The surface this nanobody covers on 4-coumarate–CoA ligase runs from the N-terminal loop of the target sequence, across a strand and its adjoining loop, to a lysine-bearing helix and the C-terminal tail. All structures and binding outcomes here are computed predictions, not experimental measurements.

Target: MVVISHVGAPAELEALLLTHPEIADAAVIPFPDREVGQYPMAYIVRKGGSRLSETGVMEFVAKRVAPYKRIRKVAFVSAIPKNPSGKILRKDLIKLATSKL

Starting nanobody: EVQLVESGGGLVQAGGSLRLSCVASGIDISDDPLAWYRQPPGNERDWVATIAGGRLMYADSVKGRFTVSRDNAKNTLYLQMNSLEPEDTATYYCWDFVDMIWGQGTLVTVSS

Here is the predicted structure of the unmutated complex.
């Protein structure tokens, strides 16, 4: 079972992702899953010229976290939506991700 | 104050039925992806069912016996549990994906 039940879990994975030399920005959301209920999904902004793949992101995280924290879905975007104060608009990202189900 | 409050739990004999409710206050959970989880005594919290984007998803252990539904007008998530088994004994929690909050839980005990 994967449970993203605390505010700290997205921030932990976001901070980890930002240590990757080819990632410019990241946001992590809980994503519904038919087998385990939920898993972390990442929205990733790549640095210019990067060829970082979805598999590359997932493997980077998988080597550095416990199995239940592994990111199992990645979407590459041009920007992470944020309010004027710089806070990630996580509700918008969750709604965007789940509208494609 | 923002909270999810589960209710409807209780003691039931194997083969019986219960309907759980999760009412949100202080937040609007209309059209949010929502889920039920359960925590058996001495165990970790396990996924039970999800309603998201018009889709209903169930753990294999409850398929065909449990039905998740919602009433947006009442800001409420439901779980209809039929053909209950002793292995269904747990504290049941609702989860709102958008606000990332849990309810306090409601205890279901299924006796043989």
């Amino acid at each position: 079972m994967v449970v993203i039940s605390h505010v700290g879990a997205p921030a932990e994975l976001e901070a980890l992702l930002l240590t990757h030399p080819e990632i410019a920005d990241a946001a992590v959301i809980p994503f519904p899953d038919r087998e385990v209920g939920q898993y972390p999904m990442a929205y990733i902004v790549r640095k210019g010229g990067s060829r970082l793949s979805e598999t590359g992101v997932m493997e980077f995280v998988a080597k550095r976290v416990a199995p239940y924290k592994r990111i199992r879905k990645v979407a590459f975007v041009s920007a992470i939506p944020k309010n004027p104060s710089g806070k990630i608009l996580r509700k918008d990202l969750i709604k965007l991700a789940t509208s494609k189900l | 104050e923002v909270q999810l409050v589960e209710s409807g739990g209780g003691l039931v004999q194997a083969g019986g039925s219960l309907r759980l409710s999760c009412v949100a206050s202080g937040i609007d959970i209309s059209d949010d992806p929502l889920a039920w989880y359960r925590q058996p005594p001495g165990n970790e919290r396990d996924w039970v069912a999800t309603i998201a984007g018009g889709r209903l998803m169930y753990a294999d252990s409850v398929k065909g016996r449990f039905t998740v539904s919602r009433d947006n007008a009442k800001n409420t998530l439901y779980l209809q549990m039929n053909s209950l088994e002793p292995e269904d004994t747990a504290t049941y929690y609702c989860w709102d994906f958008v606000d990332m909050i849990w309810g306090q839980g409601t205890l279901v005990t299924v006796s043989s």

Numbering is sequential along each chain, not by an antibody scheme. Residues belong to the binder unless marked as the target's. The parent is the best design so far, initially the starting nanobody.

M100→L replaces a CDR3 methionine resting against target P10, P30 and R90. With it in place, the binder is predicted to bind about as well as the parent, which is retained. Leucine keeps both prolines but not the arginine, so it seems an adequate hydrophobic substitute.

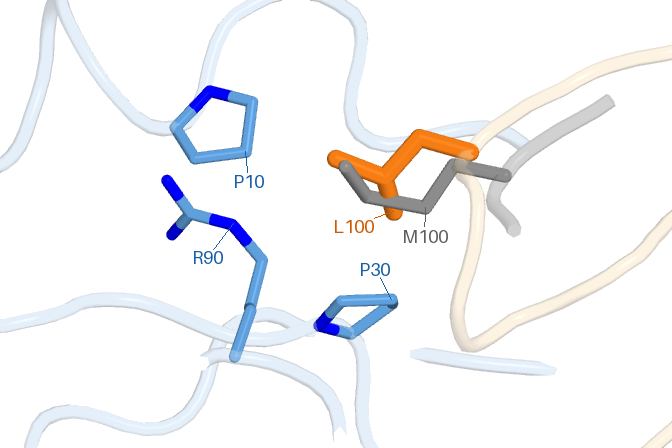
M100→L beside target P10, P30 and R90, with the old side chain gray, the new one orange and the target blue. These views use one predicted model apiece and draw its polar contacts as dashes; the discussion ignores those that don't recur across predictions.

P33→Y + A52→W + M100→W puts aromatics in CDR1, CDR2 and CDR3. P33 lies against target T98, A52 grazes target L101, and M100 meets target P10, P30 and R90. The complex is predicted to form far less readily. The pose shifts: Y33 and W52 both reach target I94, while W100 moves to target G8 and A9. The combined bulk probably does not fit the original arrangement.

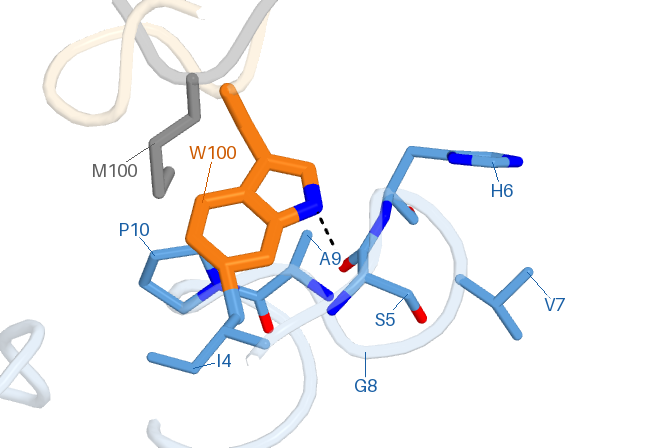
M100→W near target I4 through P10, with the old binder laid onto the new pose.

Y58→F removes the hydroxyl from a CDR2 residue that only brushes target R34. From what the model predicts, this likely leaves binding about the same, and the parent stays. Phenylalanine is equally peripheral, suggesting that the hydroxyl contributes little.

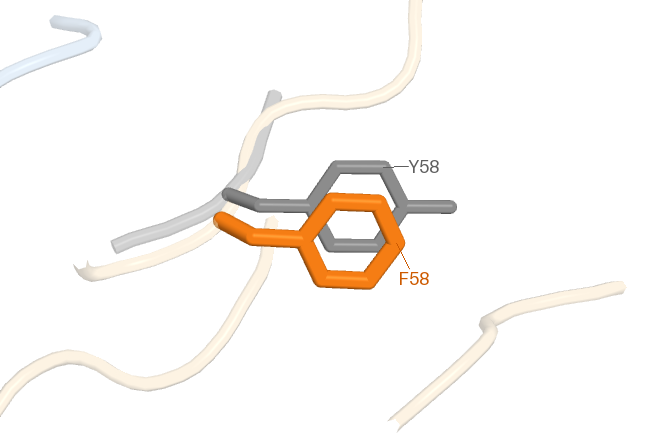
Y58→F, with no target residue near enough to draw.

G53→R + R55→E + W95→Y changes CDR2 and CDR3. G53 has no stable contact, R55 touches target L101 near the like-charged target R34, and W95 leans on target S5. The modelled interaction benefits, and this variant becomes the parent. E55 forms a salt bridge with target R34, R53 hydrogen-bonds to the backbone of target S99, and Y95 makes only glancing contact. Turning repulsion into attraction is an appealing explanation, though no substitution is isolated.

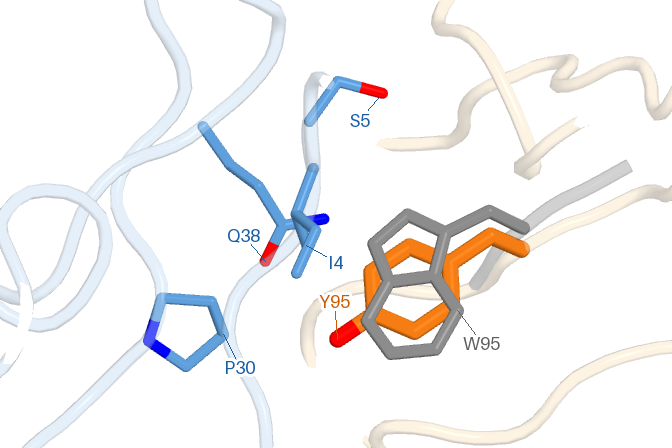
W95→Y amid target I4, S5, P30 and Q38.

R53→P + G54→P + M100→F alters the arginine bonded to target S99, a glycine without steady contact, and the methionine against target P10, P30, R90 and I94. Predicted binding strength is far below the parent's. P53 loses the hydrogen bond, and F100 loses target I94. Consecutive prolines may also force an unsuitable shape on CDR2.

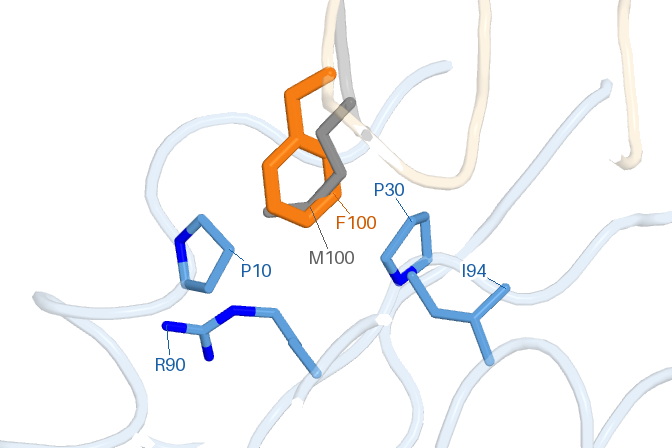
M100→F beside target P10, P30, R90 and I94.

R53→Q + M57→D + M100→L changes the same arginine and methionine, plus M57, which covers target P32 and R34 from CDR2. The binder's computed hold is much weaker. The model cannot place this variant reliably, so its contacts offer no explanation. One possible cost is a charge where methionine met a nonpolar proline.

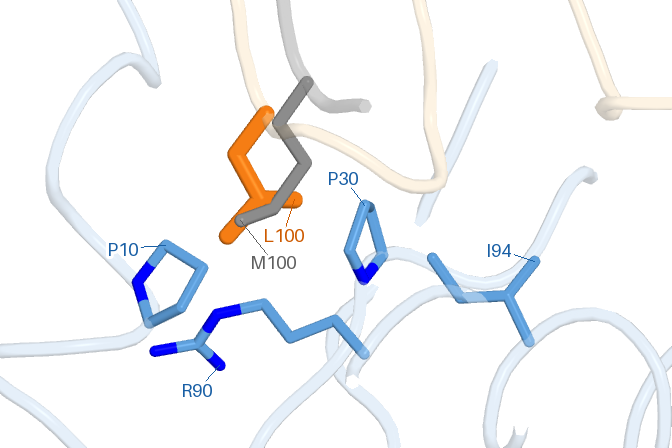
M100→L with target P10, P30, R90 and I94.

G54→S + Y95→W + M100→L replaces the noncontacting glycine, the tyrosine skimming target P30 and Q38, and the methionine against target P10, P30, R90 and I94. With these in place, the binder is predicted to bind better, and this variant is the new parent. S54 and E55 now hydrogen-bond to the backbone of target L101, W95 regains target S5, and L100 touches target P30 and I94. Since leucine alone was neutral earlier, the secured tail or restored tryptophan may matter more.

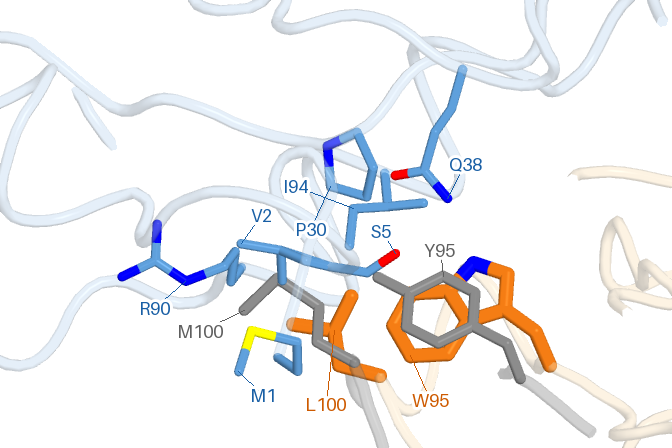
M100→L and Y95→W among target M1, V2, S5, P30, Q38, R90 and I94.

L34→F enlarges a CDR1 residue with no lasting target contact. The complex is expected to form more readily, and F34 is carried into the parent. It makes no steady contact either, but D32 gains a salt bridge with target K95, Y37 trades its hydrogen bond to target Q38 for contact with target V2, and W95 reaches target I4. The effect is presumably indirect, through altered packing within the nanobody.

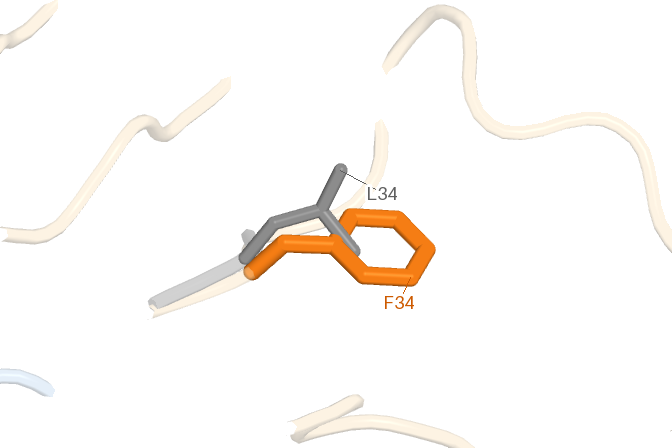
L34→F, with no target residue within drawing range.

R53→K + S54→T + F97→Y is a conservative set. R53 now only skims target S99 and L101, S54 bonds to the target's tail, and F97 in CDR3 lies over target P30, P32 and Q38. The model predicts that binding diminishes. These contacts persist and Y97 adds a hydrogen bond to the backbone of target G37, while L100 loses target I4. The contacts do not clearly explain the decline.

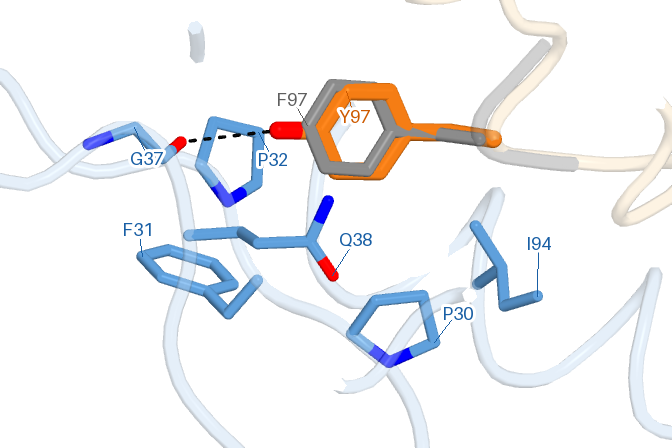
F97→Y beside target P30, F31, P32, G37, Q38 and I94.

S54→D + E55→S + D99→L replaces the serine bonded to target L101 and the acids paired with target R34 and K91, respectively. The predicted interaction suffers badly, and the parent stands. Both salt bridges vanish, as does the one from D32 to target K95, and D54 loses its bonds to the tail. Lost charge pairing is a likely cause, and D54 may also be repelled by the target's terminal carboxylate.

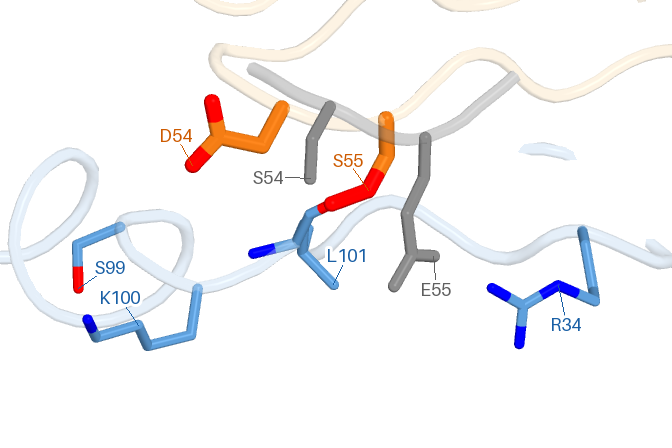
E55→S and S54→D near target R34, S99, K100 and L101.

M57→F + V98→T + L100→E changes three hydrophobic residues. M57 covers target P32, D33 and R34, V98 in CDR3 lies along target K91 and K95, and L100 now nestles against target I4, H6, V7 and P30. Binding strength is computed to be far lower than the parent's. T98 keeps both lysines and E100 pairs with target R90, but F57 loses target P32, and both E100 and W95 leave the target's N-terminal loop. The new salt bridge apparently cannot repay the lost packing.

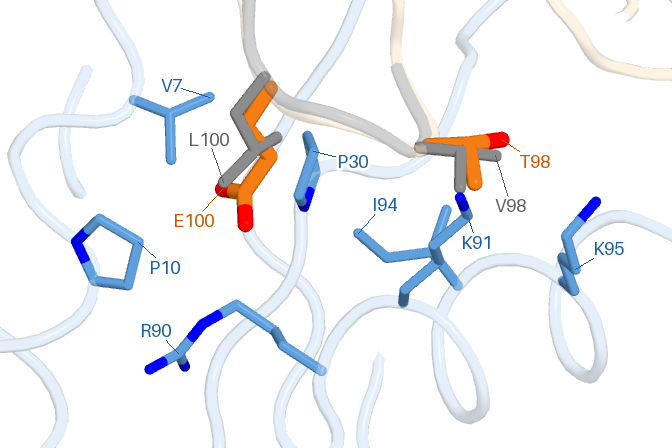
L100→E and V98→T among target V7, P10, P30, R90, K91, I94 and K95.

R53→H + E55→R + L100→Q alters the arginine skimming the target's tail, the glutamate paired with target R34, and the leucine against the target's N-terminal loop. The binder's modelled hold is much weaker. H53 bonds to the backbone of target T98, but the R34 salt bridge and the bonds from S54 and E55 to the tail disappear, and Q100 keeps only target P30. A positive charge at 55 probably suits this basic spot poorly.

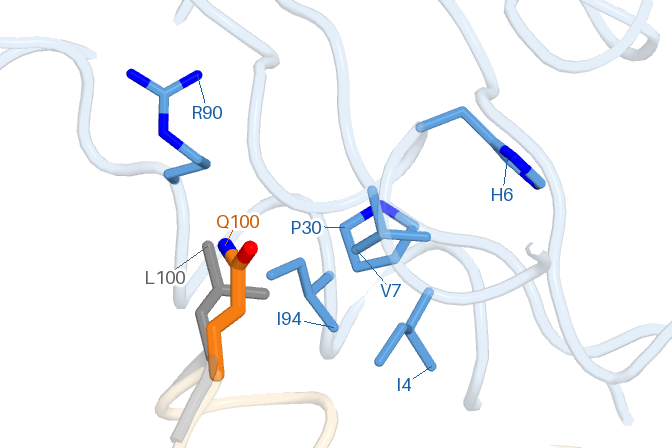
L100→Q near target I4, H6, V7, P30, R90 and I94.

A52→T + R53→Y + E55→V stays within CDR2, where A52 touches target L101, R53 grazes it, and E55 links it to target R34. With these in place, the binder is expected to bind far worse. T52 and Y53 both hydrogen-bond to the backbone of target L101, but valine cannot form the salt bridge, and L56 loses its backbone bond to target R34. New bonds to the tail seem not to compensate for releasing that arginine.

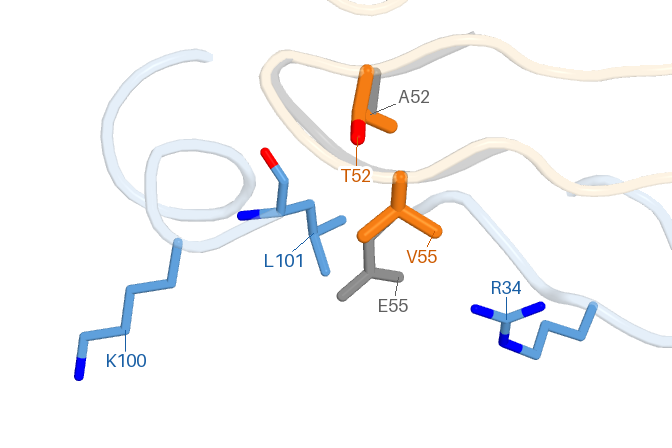
E55→V and A52→T beside target R34, K100 and L101.

L56→A shortens the CDR2 residue whose backbone hydrogen-bonds to target R34. The complex is predicted to form less readily, so leucine stays. A56 hardly reaches the arginine. Alanine has the same backbone groups, so the leucine side chain probably helps hold them in position.

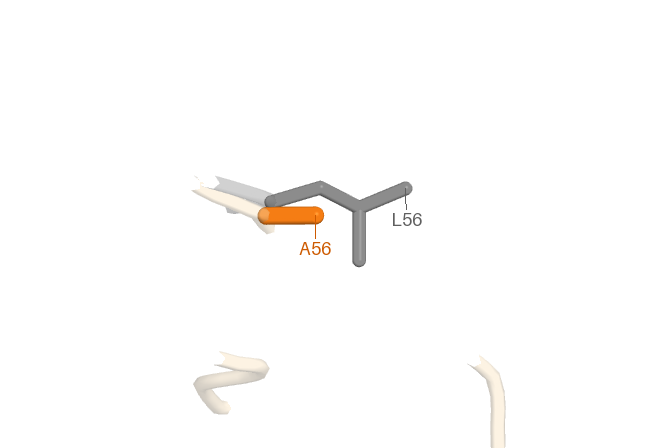
L56→A, with no target residue close enough to show.

R53→A + S54→T + L100→T changes the arginine and serine at the target's tail and the leucine against target I4, H6, V7 and P30. By the model's prediction, binding likely diminishes. A53 remains marginal and T54 keeps the tail bonds, but T100 retains only target P30, and framework W102 loses target V2 and its bond to the backbone of target S5. A looser grip on the N-terminal loop may be responsible.

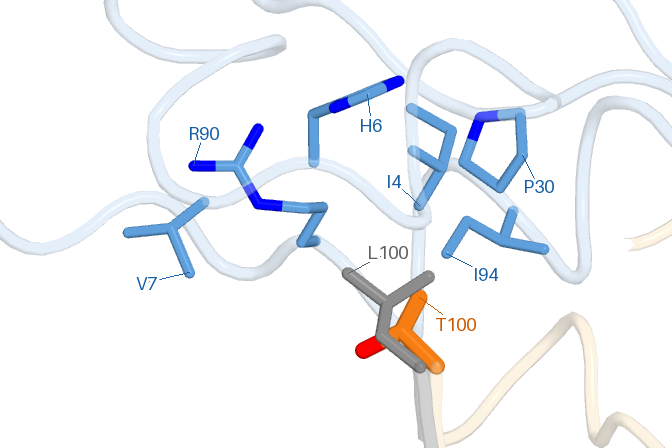
L100→T among target I4, H6, V7, P30, R90 and I94.

T50→S + Y58→N + L100→Y replaces that leucine and two CDR2 residues, T50 brushing target P32 and G37, and Y58 brushing target R34. The computed interaction suffers severely. S50 and N58 remain peripheral, while Y100 lies against target P10, P30 and R90. Y37 and W95 lose the target's N-terminal loop as well, perhaps because the ring cannot sit where leucine does.

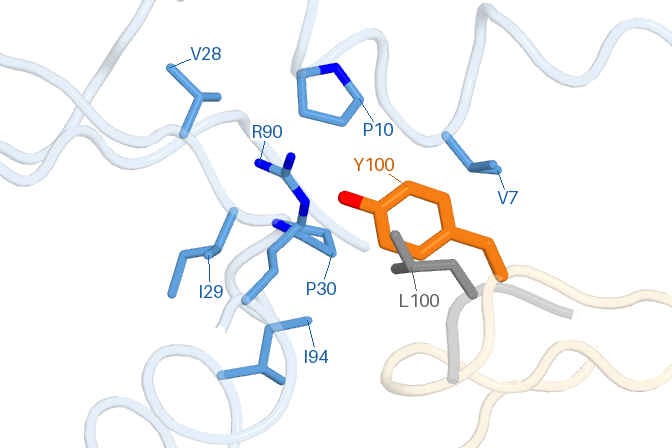
L100→Y beside target V7, P10, V28, I29, P30, R90 and I94.

A52→S + S54→A + D99→M changes two residues at target L101 and the aspartate paired with target K91. Predicted binding strength falls far below the parent's. S52 and R53 gain bonds to the tail, while A54 keeps only its backbone bond and E55 loses its own. M99 touches target K91 without pairing its charge. Losing that salt bridge and the serine hydroxyl at 54 may both contribute.

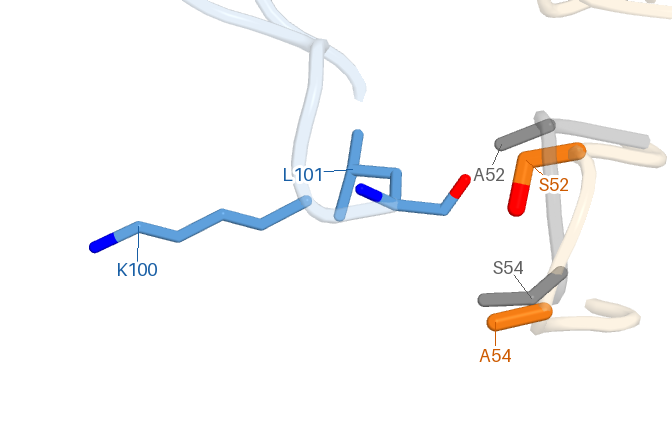
S54→A and A52→S near target K100 and L101.

The best design overall is the parent established by L34→F. It carries L34→F + G53→R + G54→S + R55→E + M100→L, with W95 restored. It is predicted to bind far better than the starting nanobody, and its interface is modelled with confidence.

Final nanobody: EVQLVESGGGLVQAGGSLRLSCVASGIDISDDPFAWYRQPPGNERDWVATIARSELMYADSVKGRFTVSRDNAKNTLYLQMNSLEPEDTATYYCWDFVDLIWGQGTLVTVSS

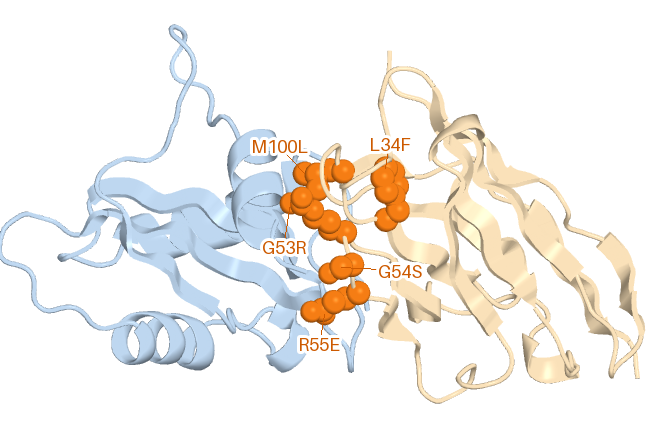
The final complex, with the target pale blue, the binder pale orange and side chains that differ from the start as orange spheres.

The predictions favor acids facing this target's basic residues: E55 for target R34, D99 for target K91 and D32 for target K95. They favor a small hydroxyl side chain at 54, with A52 nearby, to hold target L101. Hydrophobic side chains carry much of the rest. W47, M57 and F97 cover the target's strand and loop from P30 to Q38, V98 lies along the target's lysines, and Y37, W95, L100 and W102 grip the target's N-terminal loop. The side chains of F34 and L56 appear to support the interface indirectly, and these are the only positions where a substitution tried alone changes the predicted outcome.

The warnings are less certain, because they come mostly from combined substitutions. The predictions disfavor removing the acid at 55 or 99, placing aromatic or polar residues at 100, shortening L56, putting consecutive prolines in CDR2 and adding several bulky rings at once. An extra hydrogen bond or salt bridge appears to be a poor trade when existing charge pairs or hydrophobic packing are lost with it.